User: The target is the anti-sigma factor antagonist from Umezawaea.

Target sequence: MRTVPGQDFDAERPRLRVHHRVQDGAVVVEAAGDVDMNTAADLEERLATALASDTPVVADLTGVTFLDSSGLSTLVRCHERGLRAGGSLRLVVATRAVSQPLRLTALDGLLDVYPTLEAALAA

Starting binder sequence: SKEEIKKRGEELNQLGLKIIKEAEEEDFDEDDKQLIDILLFLFEYLFEKLKESDDEEEAEIILSRFSKVIKPLYKILNN

Here is the predicted structure of the unmutated complex.
């Protein structure tokens, strides 16, 4: 099987990239790309792993370019998981792609949302 | 009252079912499809929270949030 030049699919680049690190006593989970029915499970797994401890978890969503109901469902489930585990989930939200779904659903009043990583870490 | 809140919740659930059916019958563009998807998620989420609530004050807050779902949905469906 040969590789075809000019293949249009993003087979080499995942639609969602998730990385994590420890910063200022919190686990920071960075997400970039689309959070939808094909990718939300990857984000949820990474957040759930981080939330298994009672340390703060910051989901840095500044790189997220698309968010649908699968993504909203993931954020709500992870929020509730954090509460049950004795930790917390803070969300960094800067793009319209994330802020508008949250505002439309009023989940920006339920979820712990911050405009910058610095603000989320200082809380 | 608790009985009145439950009745209003049931009325909202029936409205949500009608909206879902209308959304499936119409050909919306992708931006409107995403928005409908998000609003129906919120509708279902609020309904589940209303069913779980045993506090009248909490239930009134949940019911008031339904207006944030209904108005945008109505606007989309009547465009």
């Amino acid at each position: 099987m040969r590789t075809v030049p000019g293949q249009d699919f993003d087979a080499e680049r995942p639609r969602l990239r998730v990385h994590h690190r420890v910063q200022d006593g919190a686990v920071v989970v960075e997400a970039a790309g689309d959070v939808d029915m094909n990718t939300a499970a990857d984000l949820e797994e990474r957040l759930a792993t981080a939330l298994a401890s009672d340390t703060p978890v910051v989901a840095d969503l500044t790189g997220v370019t698309f968010l649908d109901s699968s993504g909203l469902s993931t954020l709500v489930r992870c929020h509730e998981r954090g509460l049950r585990a004795g930790g917390s989930l803070r969300l960094v939200v800067a793009t319209r792609a994330v802020s508008q779904p949250l505002r439309l659903t009023a989940l920006d009043g339920l979820l712990d949302v911050y405009p910058t990583l610095e603000a989320a870490l200082a809380a | 009252s608790k009985e009145e809140i439950k009745k209003r919740g049931e009325e909202l659930n029936q409205l949500g079912l009608k909206i879902i059916k209308e959304a499936e019958e119409e050909d919306f563009d992708e931006d409107d499809k995403q928005l409908i998807d998000i609003l129906l998620f919120l509708f279902e989420y609020l309904f589940e929270k209303l069913k779980e609530s045993d506090d009248e004050e909490e239930a009134e807050i949940i019911l008031s949030r339904f207006s944030k779902v209904i108005k945008p949905l109505y606007k989309i469906l009547n465009n």

Advisor: Every structure and outcome here is a model's prediction of the interface, and none is an experimental measurement.

User: What does I38Q do, in the binder's second helix?

Advisor: Predicted affinity falls. Glutamine replaces a hydrophobic side chain with a polar one, but neither version can be placed reliably on the target, so contacts offer no explanation. The starting design remains the template, the best design so far, on which each step builds.

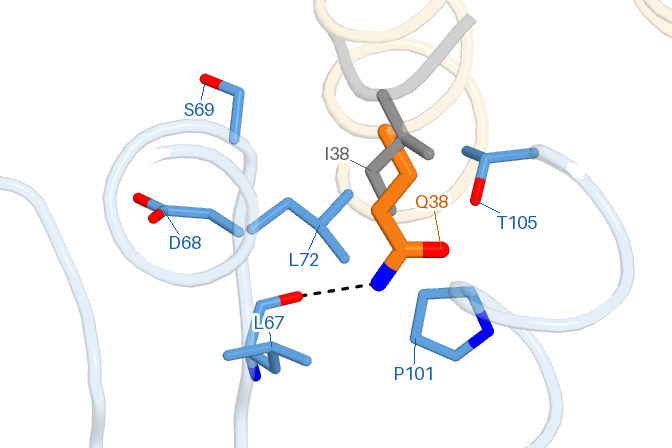
I38Q with target residues including Asp68, Leu72 and Pro101, showing the old side chain in gray, the new in orange and the target's residues in blue. The close-ups each come from a single predicted structure, whose polar contacts are dashed; the text goes by what most predictions agree on, which may be fewer bonds.

User: And L77I, in the third helix?

Advisor: Predicted affinity is essentially unchanged. One hydrophobic isomer replaces another, the binder's placement stays uncertain, and the mutation is not kept.

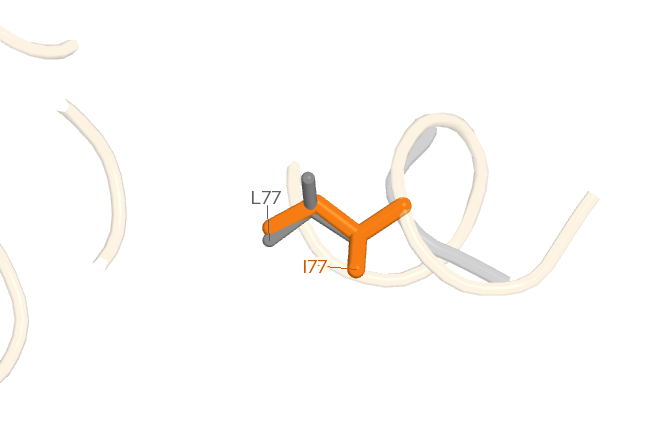
L77I, with no target residue near enough to draw.

User: What about L39Q/F41D?

Advisor: The pair is expected to hurt. The second helix trades hydrophobic side chains for an amide and an acid, perhaps losing surface it could bury, though there is no dependable complex to check this against.

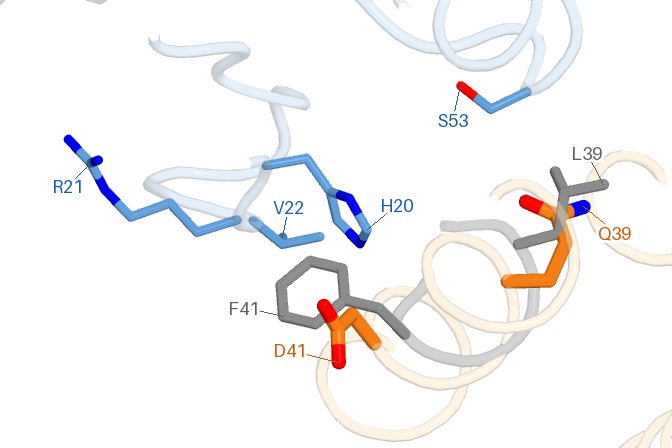
L39Q/F41D with the target's His20, Arg21 and Val22, the old binder overlaid on the new pose.

User: How does L35Q/D37L fare?

Advisor: The predicted effect is negative. The same helix loses a leucine at one position and gains one in place of an acid nearby. Docking is still unresolved, and neither mutation can be singled out.

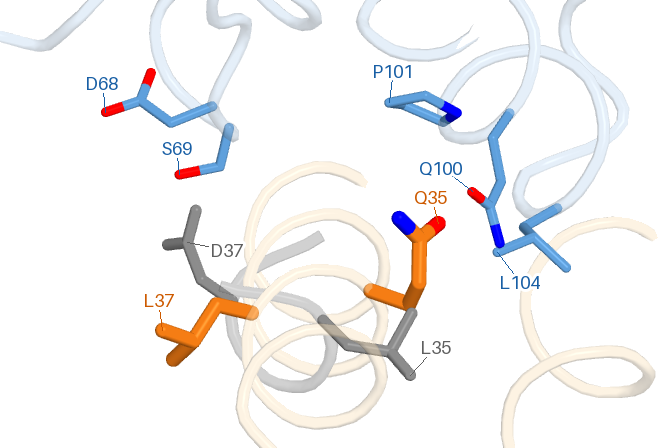
L35Q/D37L with the target's Asp68, Ser69 and Leu104.

User: Next is I38Y/F41E.

Advisor: Predicted affinity is lower. Position 38 becomes bulky and aromatic while position 41 exchanges its ring for a negative charge, again without a trustworthy arrangement to interpret.

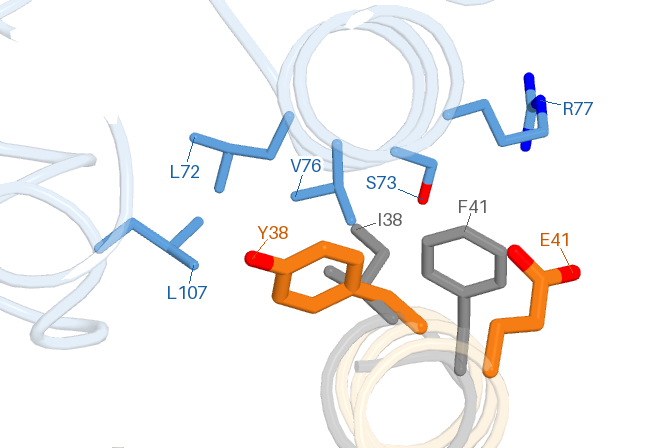
I38Y/F41E with the target's Leu72, Ser73 and Val76, the old binder overlaid on the new pose.

User: What happens with L35F/L39I?

Advisor: The predicted effect is about neutral. Both positions change shape but stay hydrophobic, and the binder still has no well-defined site. The template stays as it is.

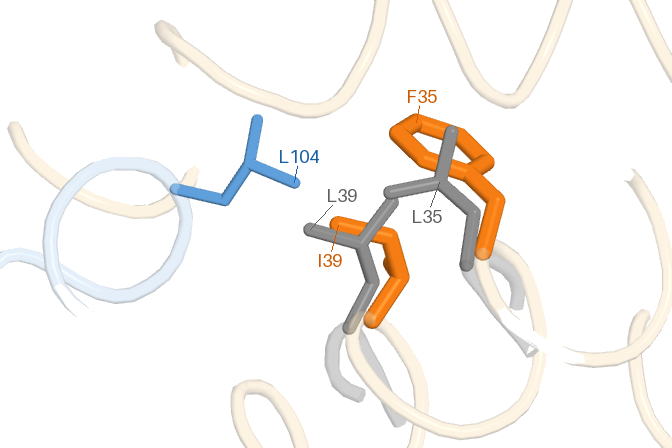
L35F/L39I with the target's Leu104.

User: And I38V/L42Q?

Advisor: This is expected to hurt. Position 38 shrinks and position 42 turns polar, but the modelled complex is too uncertain to say why that matters. The starting design is still the template.

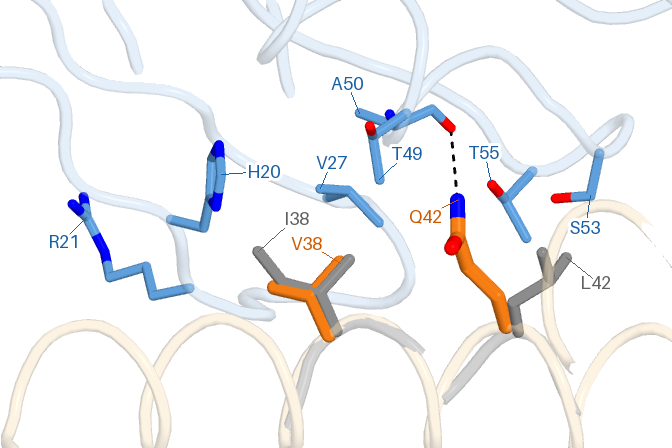
I38V/L42Q with the target's His20, Arg21 and Val27, the old binder overlaid on the new pose.

User: What does L42A do?

Advisor: Predicted affinity rises, and the binder now docks with confidence. Ala42 rests against the target's Thr105, while the binder's Ile38 meets the target's Asp68, Leu72, Pro101 and Thr105. Leucine may have been too bulky for the second helix to sit close, whereas alanine is small and suits a helix well. L42A enters the template.

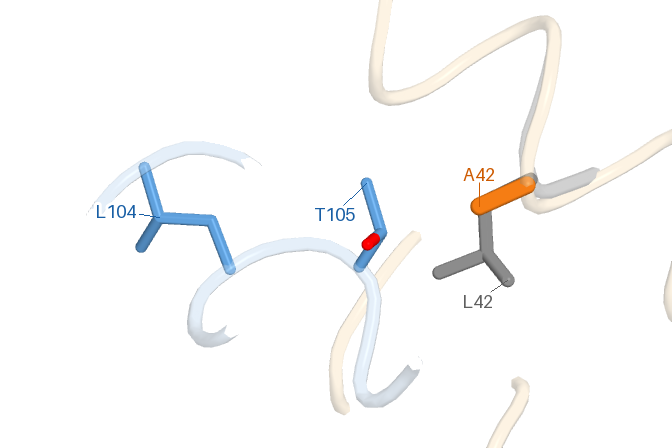
L42A with the target's Leu104 and Thr105.

User: On that template, what about I38L?

Advisor: Predicted affinity is much higher. Leu38 keeps the target's Asp68, Leu72 and Pro101 as neighbors and exchanges Thr105 for Ser69. Elsewhere, binder Leu35 reaches target Leu104, binder Leu46 reaches target Leu107, and binder Arg65 forms a salt bridge with target Asp108.

The binder's Gln34 and Asp37 lose hydrogen bonds to the target's backbone, but Asp37 also escapes an unfavorable closeness to the target's like-charged Asp68. Moving the side chain's branch point outward probably lets the whole helix settle better. I38L is carried forward.

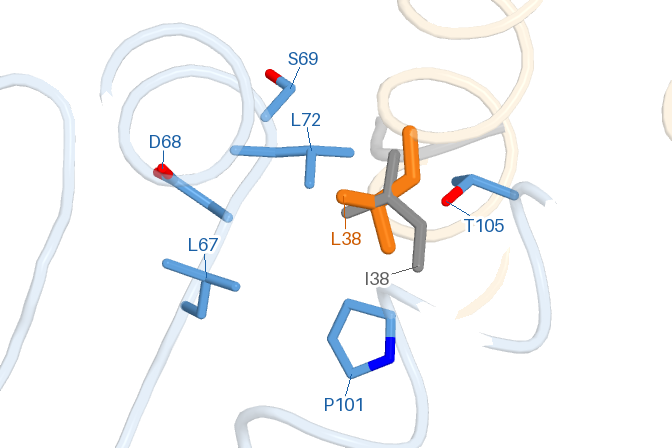
I38L with the target's Asp68, Ser69, Leu72, Pro101 and Thr105.

User: How about L38K?

Advisor: Predicted affinity falls sharply. Lys38 touches the same target residues as leucine and even adds a hydrogen bond to the backbone of target Leu67. The likely cost is partly burying a charge beside the target's nonpolar Leu72 and Pro101. Binder Gln34 also leaves target Phe66, and a new contact between binder Phe41 and target Leu107 does not compensate.

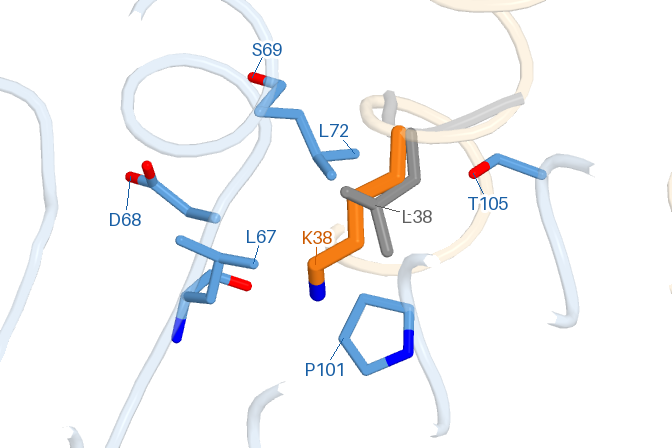
L38K with the target's Leu67, Asp68, Leu72 and Pro101.

User: And L38A?

Advisor: The predicted effect is strongly negative. Alanine only grazes the target's Ser69, Leu72 and Thr105, apparently leaving empty the space that leucine fills. Binder Leu46 also loses target Leu107. The template keeps Leu38.

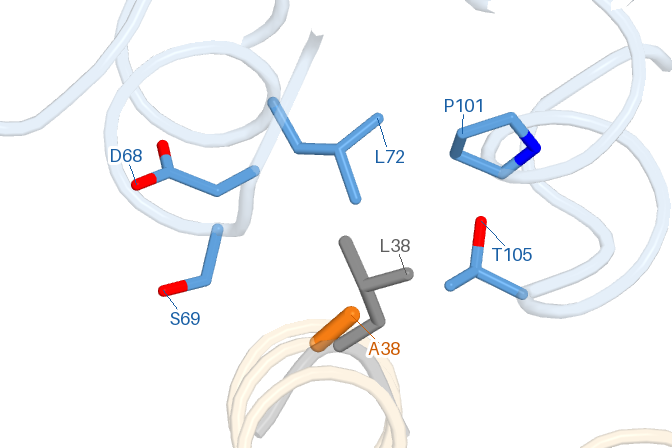
L38A with the target's Ser69, Leu72 and Thr105.

User: What does Y45F do, further along that helix?

Advisor: It is expected to hurt a great deal. The template's Tyr45 lies against the target's Val76 and Leu107 and hydrogen bonds to its Glu80. Phenylalanine lacks only the hydroxyl, yet the binder's placement becomes unreliable. A polar tip seems to suit this edge of the hydrophobic patch, although that particular bond may not be the whole reason.

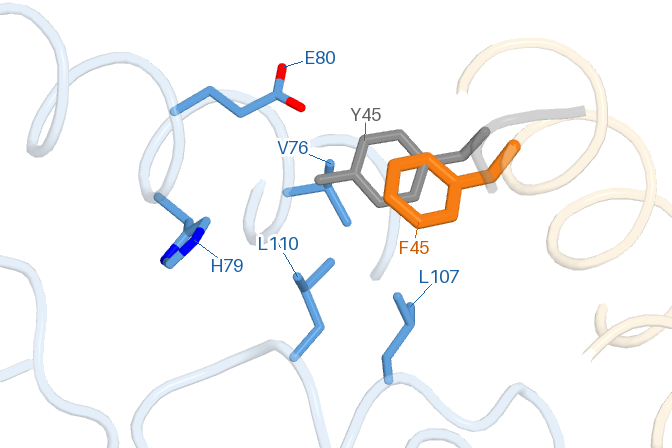
Y45F with the target's Val76, Glu80 and Leu107.

User: What about K68I, in the third helix?

Advisor: Predicted affinity is much lower. Isoleucine makes fuller contact with the target's Ala106, which lysine merely brushes, but the binder's Leu35 and Leu46 come away from the target's Leu104 and Leu107. The local gain may come at the price of unseating the second helix, so Lys68 stays.

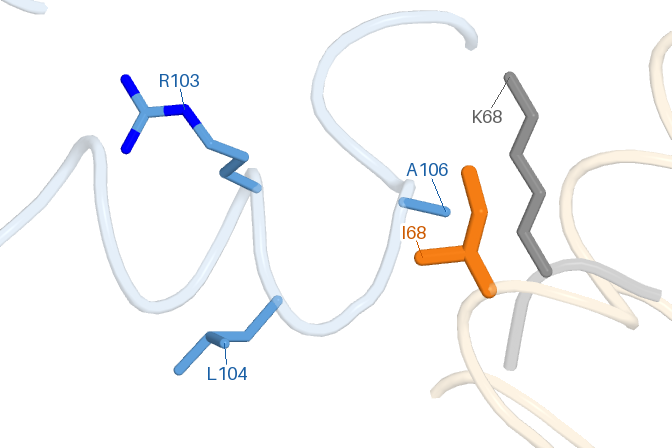
K68I with the target's Arg103, Leu104 and Ala106.

User: How does Q34Y/K49Y fare?

Advisor: Predicted affinity falls. Tyr34 keeps the contact with target Phe66 and adds target Asp68 and a hydrogen bond to the Leu67 backbone. Tyr49 touches target Leu110 but replaces lysine's salt bridge to target Glu80 with a hydrogen bond.

Between them, binder Leu38 loses target Ser69 and Leu72, and binder Tyr45 loses target Val76. Binder Asp37 bonds to target Ser69 but crowds the like-charged Asp68 again. The rings may pull the helix out of position, though their separate effects are unknown. Neither is kept.

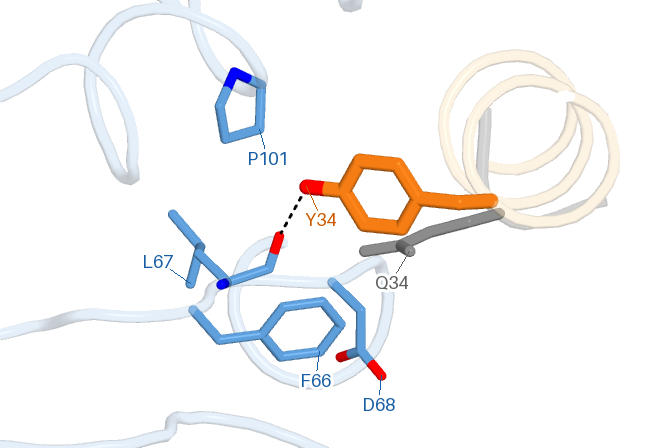
Q34Y with the target's Phe66, Leu67 and Asp68.

User: Next is D37L/R65T.

Advisor: The predicted effect is strongly negative. Position 37 hardly reaches the target's Ser69 with either side chain. In the third helix, Arg65 spans the target's Ala106, Gly109 and Leu110, bonds to the Ala106 backbone and pairs with Asp108, whereas threonine retains only a contact with Ala106. The binder's Gln34 and Leu46 also lose the target's Phe66 and Leu107. R65T looks the likelier cause, but this step does not isolate it.

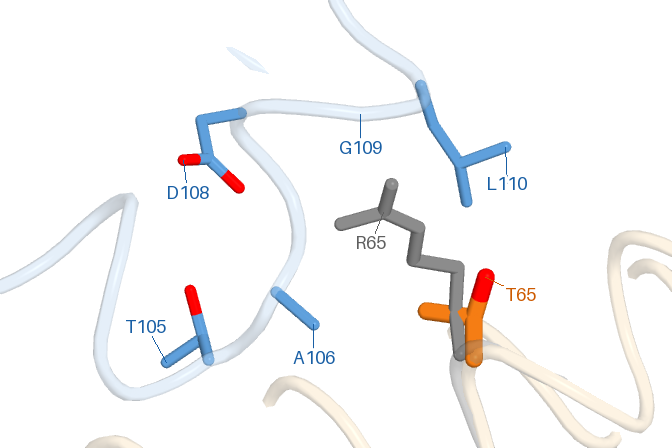
R65T with the target's Ala106, Asp108, Gly109 and Leu110.

User: And R65Y on its own?

Advisor: Predicted affinity drops steeply. Tyrosine still covers the target's Ala106, Gly109 and Leu110, but the salt bridge and backbone hydrogen bond vanish, along with binder Leu46's contact with target Leu107. Bulk alone seems no substitute for a long, flexible, positive side chain beside the target's Asp108. The template retains Arg65.

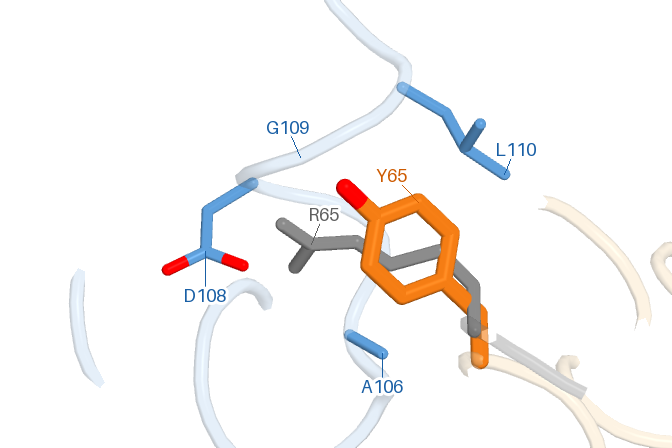
R65Y with the target's Ala106, Asp108, Gly109 and Leu110.

User: What happens with Q34N/L38N?

Advisor: The pair is expected to help. Asn34 touches the target's Asp68 as well as Phe66. Asn38 gives up target Pro101, stays against Asp68 and Leu72, and hydrogen bonds to the Ser69 backbone. The binder's Phe41 and Leu46 also gain the target's Leu107 and Leu110, respectively.

Asparagine is shaped much like leucine, so it plausibly occupies the space alanine leaves open and satisfies exposed backbone without lysine's charge. The credit belongs to the pair, and both mutations join the template.

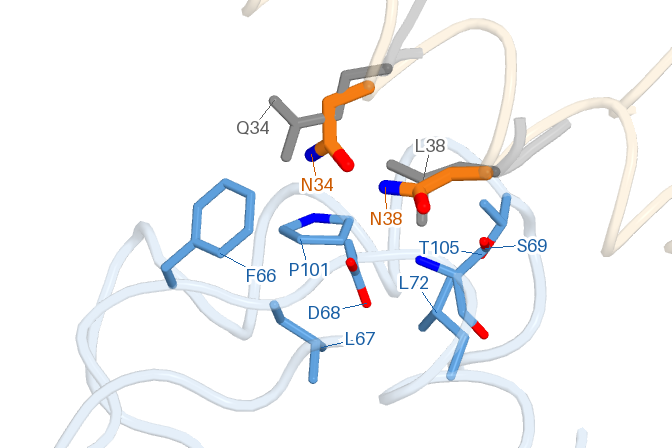
Q34N/L38N with the target's Phe66, Leu67, Asp68, Ser69 and Leu72.

User: What about F41W/L46H?

Advisor: Predicted affinity is higher. Like phenylalanine, Trp41 lies against the target's Leu72, Ser73 and Leu107, but it reaches Ser69 instead of Val76. His46 trades leucine's contacts with target Leu107 and Leu110 for a hydrogen bond to the Thr105 backbone. The binder's Asn34 and Asn38 both gain bonds to the backbone of target Leu67, and binder Leu39 meets target Leu104.

Meanwhile, binder Tyr45 loses its bond to target Glu80, and binder Arg65 loses its salt bridge and backbone bond, so those interactions are not indispensable in this design. The broader ring and new backbone bonds may outweigh them. Both mutations are carried forward, with their individual shares unknown.

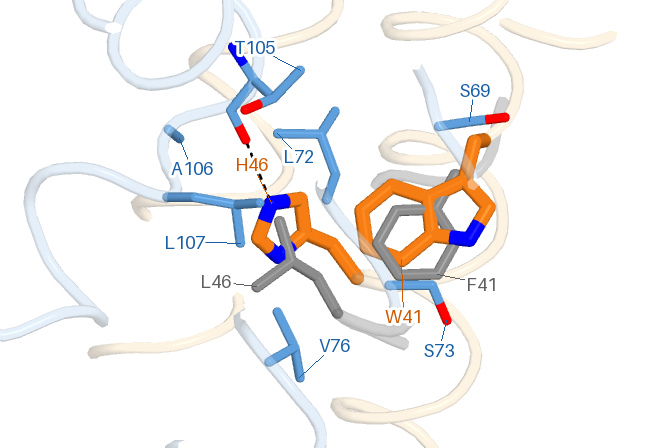
F41W/L46H with the target's Ser69, Leu72, Ser73, Thr105 and Leu107.

User: And L39I?

Advisor: The predicted effect is negative. Either side chain touches the target's Leu104, and binder Tyr45 even regains its hydrogen bond to target Glu80, so the contacts do not explain the decline. Leu39 stays.

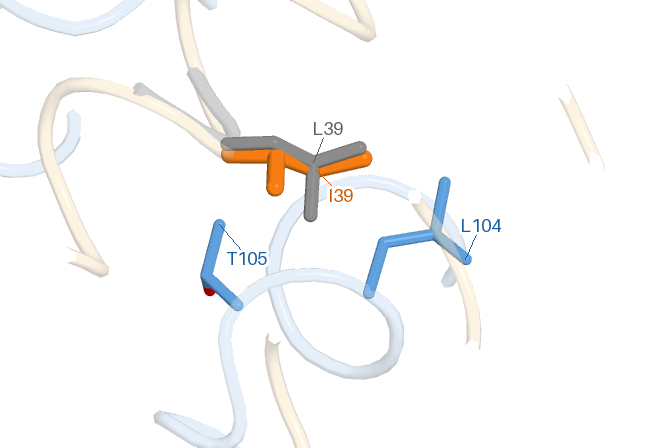
L39I with the target's Leu104 and Thr105.

User: Which design comes out best overall?

Advisor: The template from the F41W/L46H step, which differs from the start by Q34N/I38N/F41W/L42A/L46H. Its predicted affinity is far higher than the starting design's, and its interface is modelled with confidence.

Final binder sequence: SKEEIKKRGEELNQLGLKIIKEAEEEDFDEDDKNLIDNLLWAFEYHFEKLKESDDEEEAEIILSRFSKVIKPLYKILNN

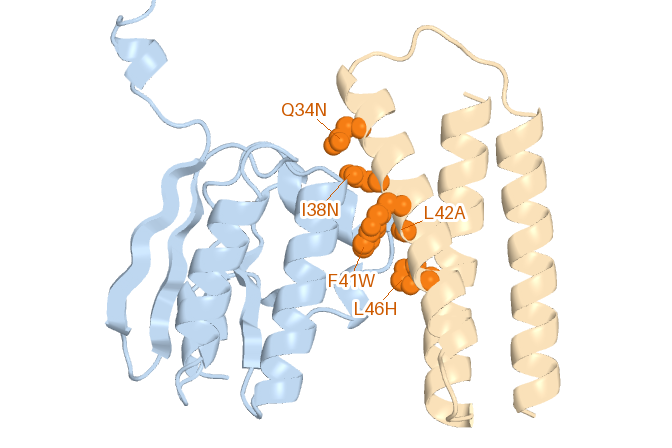
The whole final complex, with the target in pale blue, the binder in pale orange and the side chains that differ from the start as orange spheres.

User: What does this target want from a binder?

Advisor: The predictions favor a helix laid across the target's Leu72, Val76, Leu104, Thr105 and Leu107, with hydrogen bonds to the exposed backbone around that patch.

On the binder, they favor a small residue at 42, where alanine fits against target Thr105, flanked by aromatics: Trp41 over target Leu72 and Leu107, and Tyr45, with its hydroxyl, by target Val76. Position 38 does best with a medium-sized, uncharged side chain, either leucine or, together with Asn34, an asparagine that bonds to the backbone of target Leu67 and Ser69. Binder Leu35 and Leu39 cover target Leu104. Binder His46, introduced with Trp41, bonds to the backbone of target Thr105, and binder Lys49 pairs with target Glu80.

The third helix supports this, with binder Arg65 and Lys68 against target Ala106, binder Val69 against target Thr105, and binder Pro72 against target Leu104.

The predictions disfavor bulk at binder position 42, lysine or alanine at 38, isoleucine at 39 or 68, phenylalanine at 45, and replacing Arg65. They also suggest keeping binder Asp37 away from target Asp68, and avoiding extra local contacts that come at the expense of the second helix's overall fit.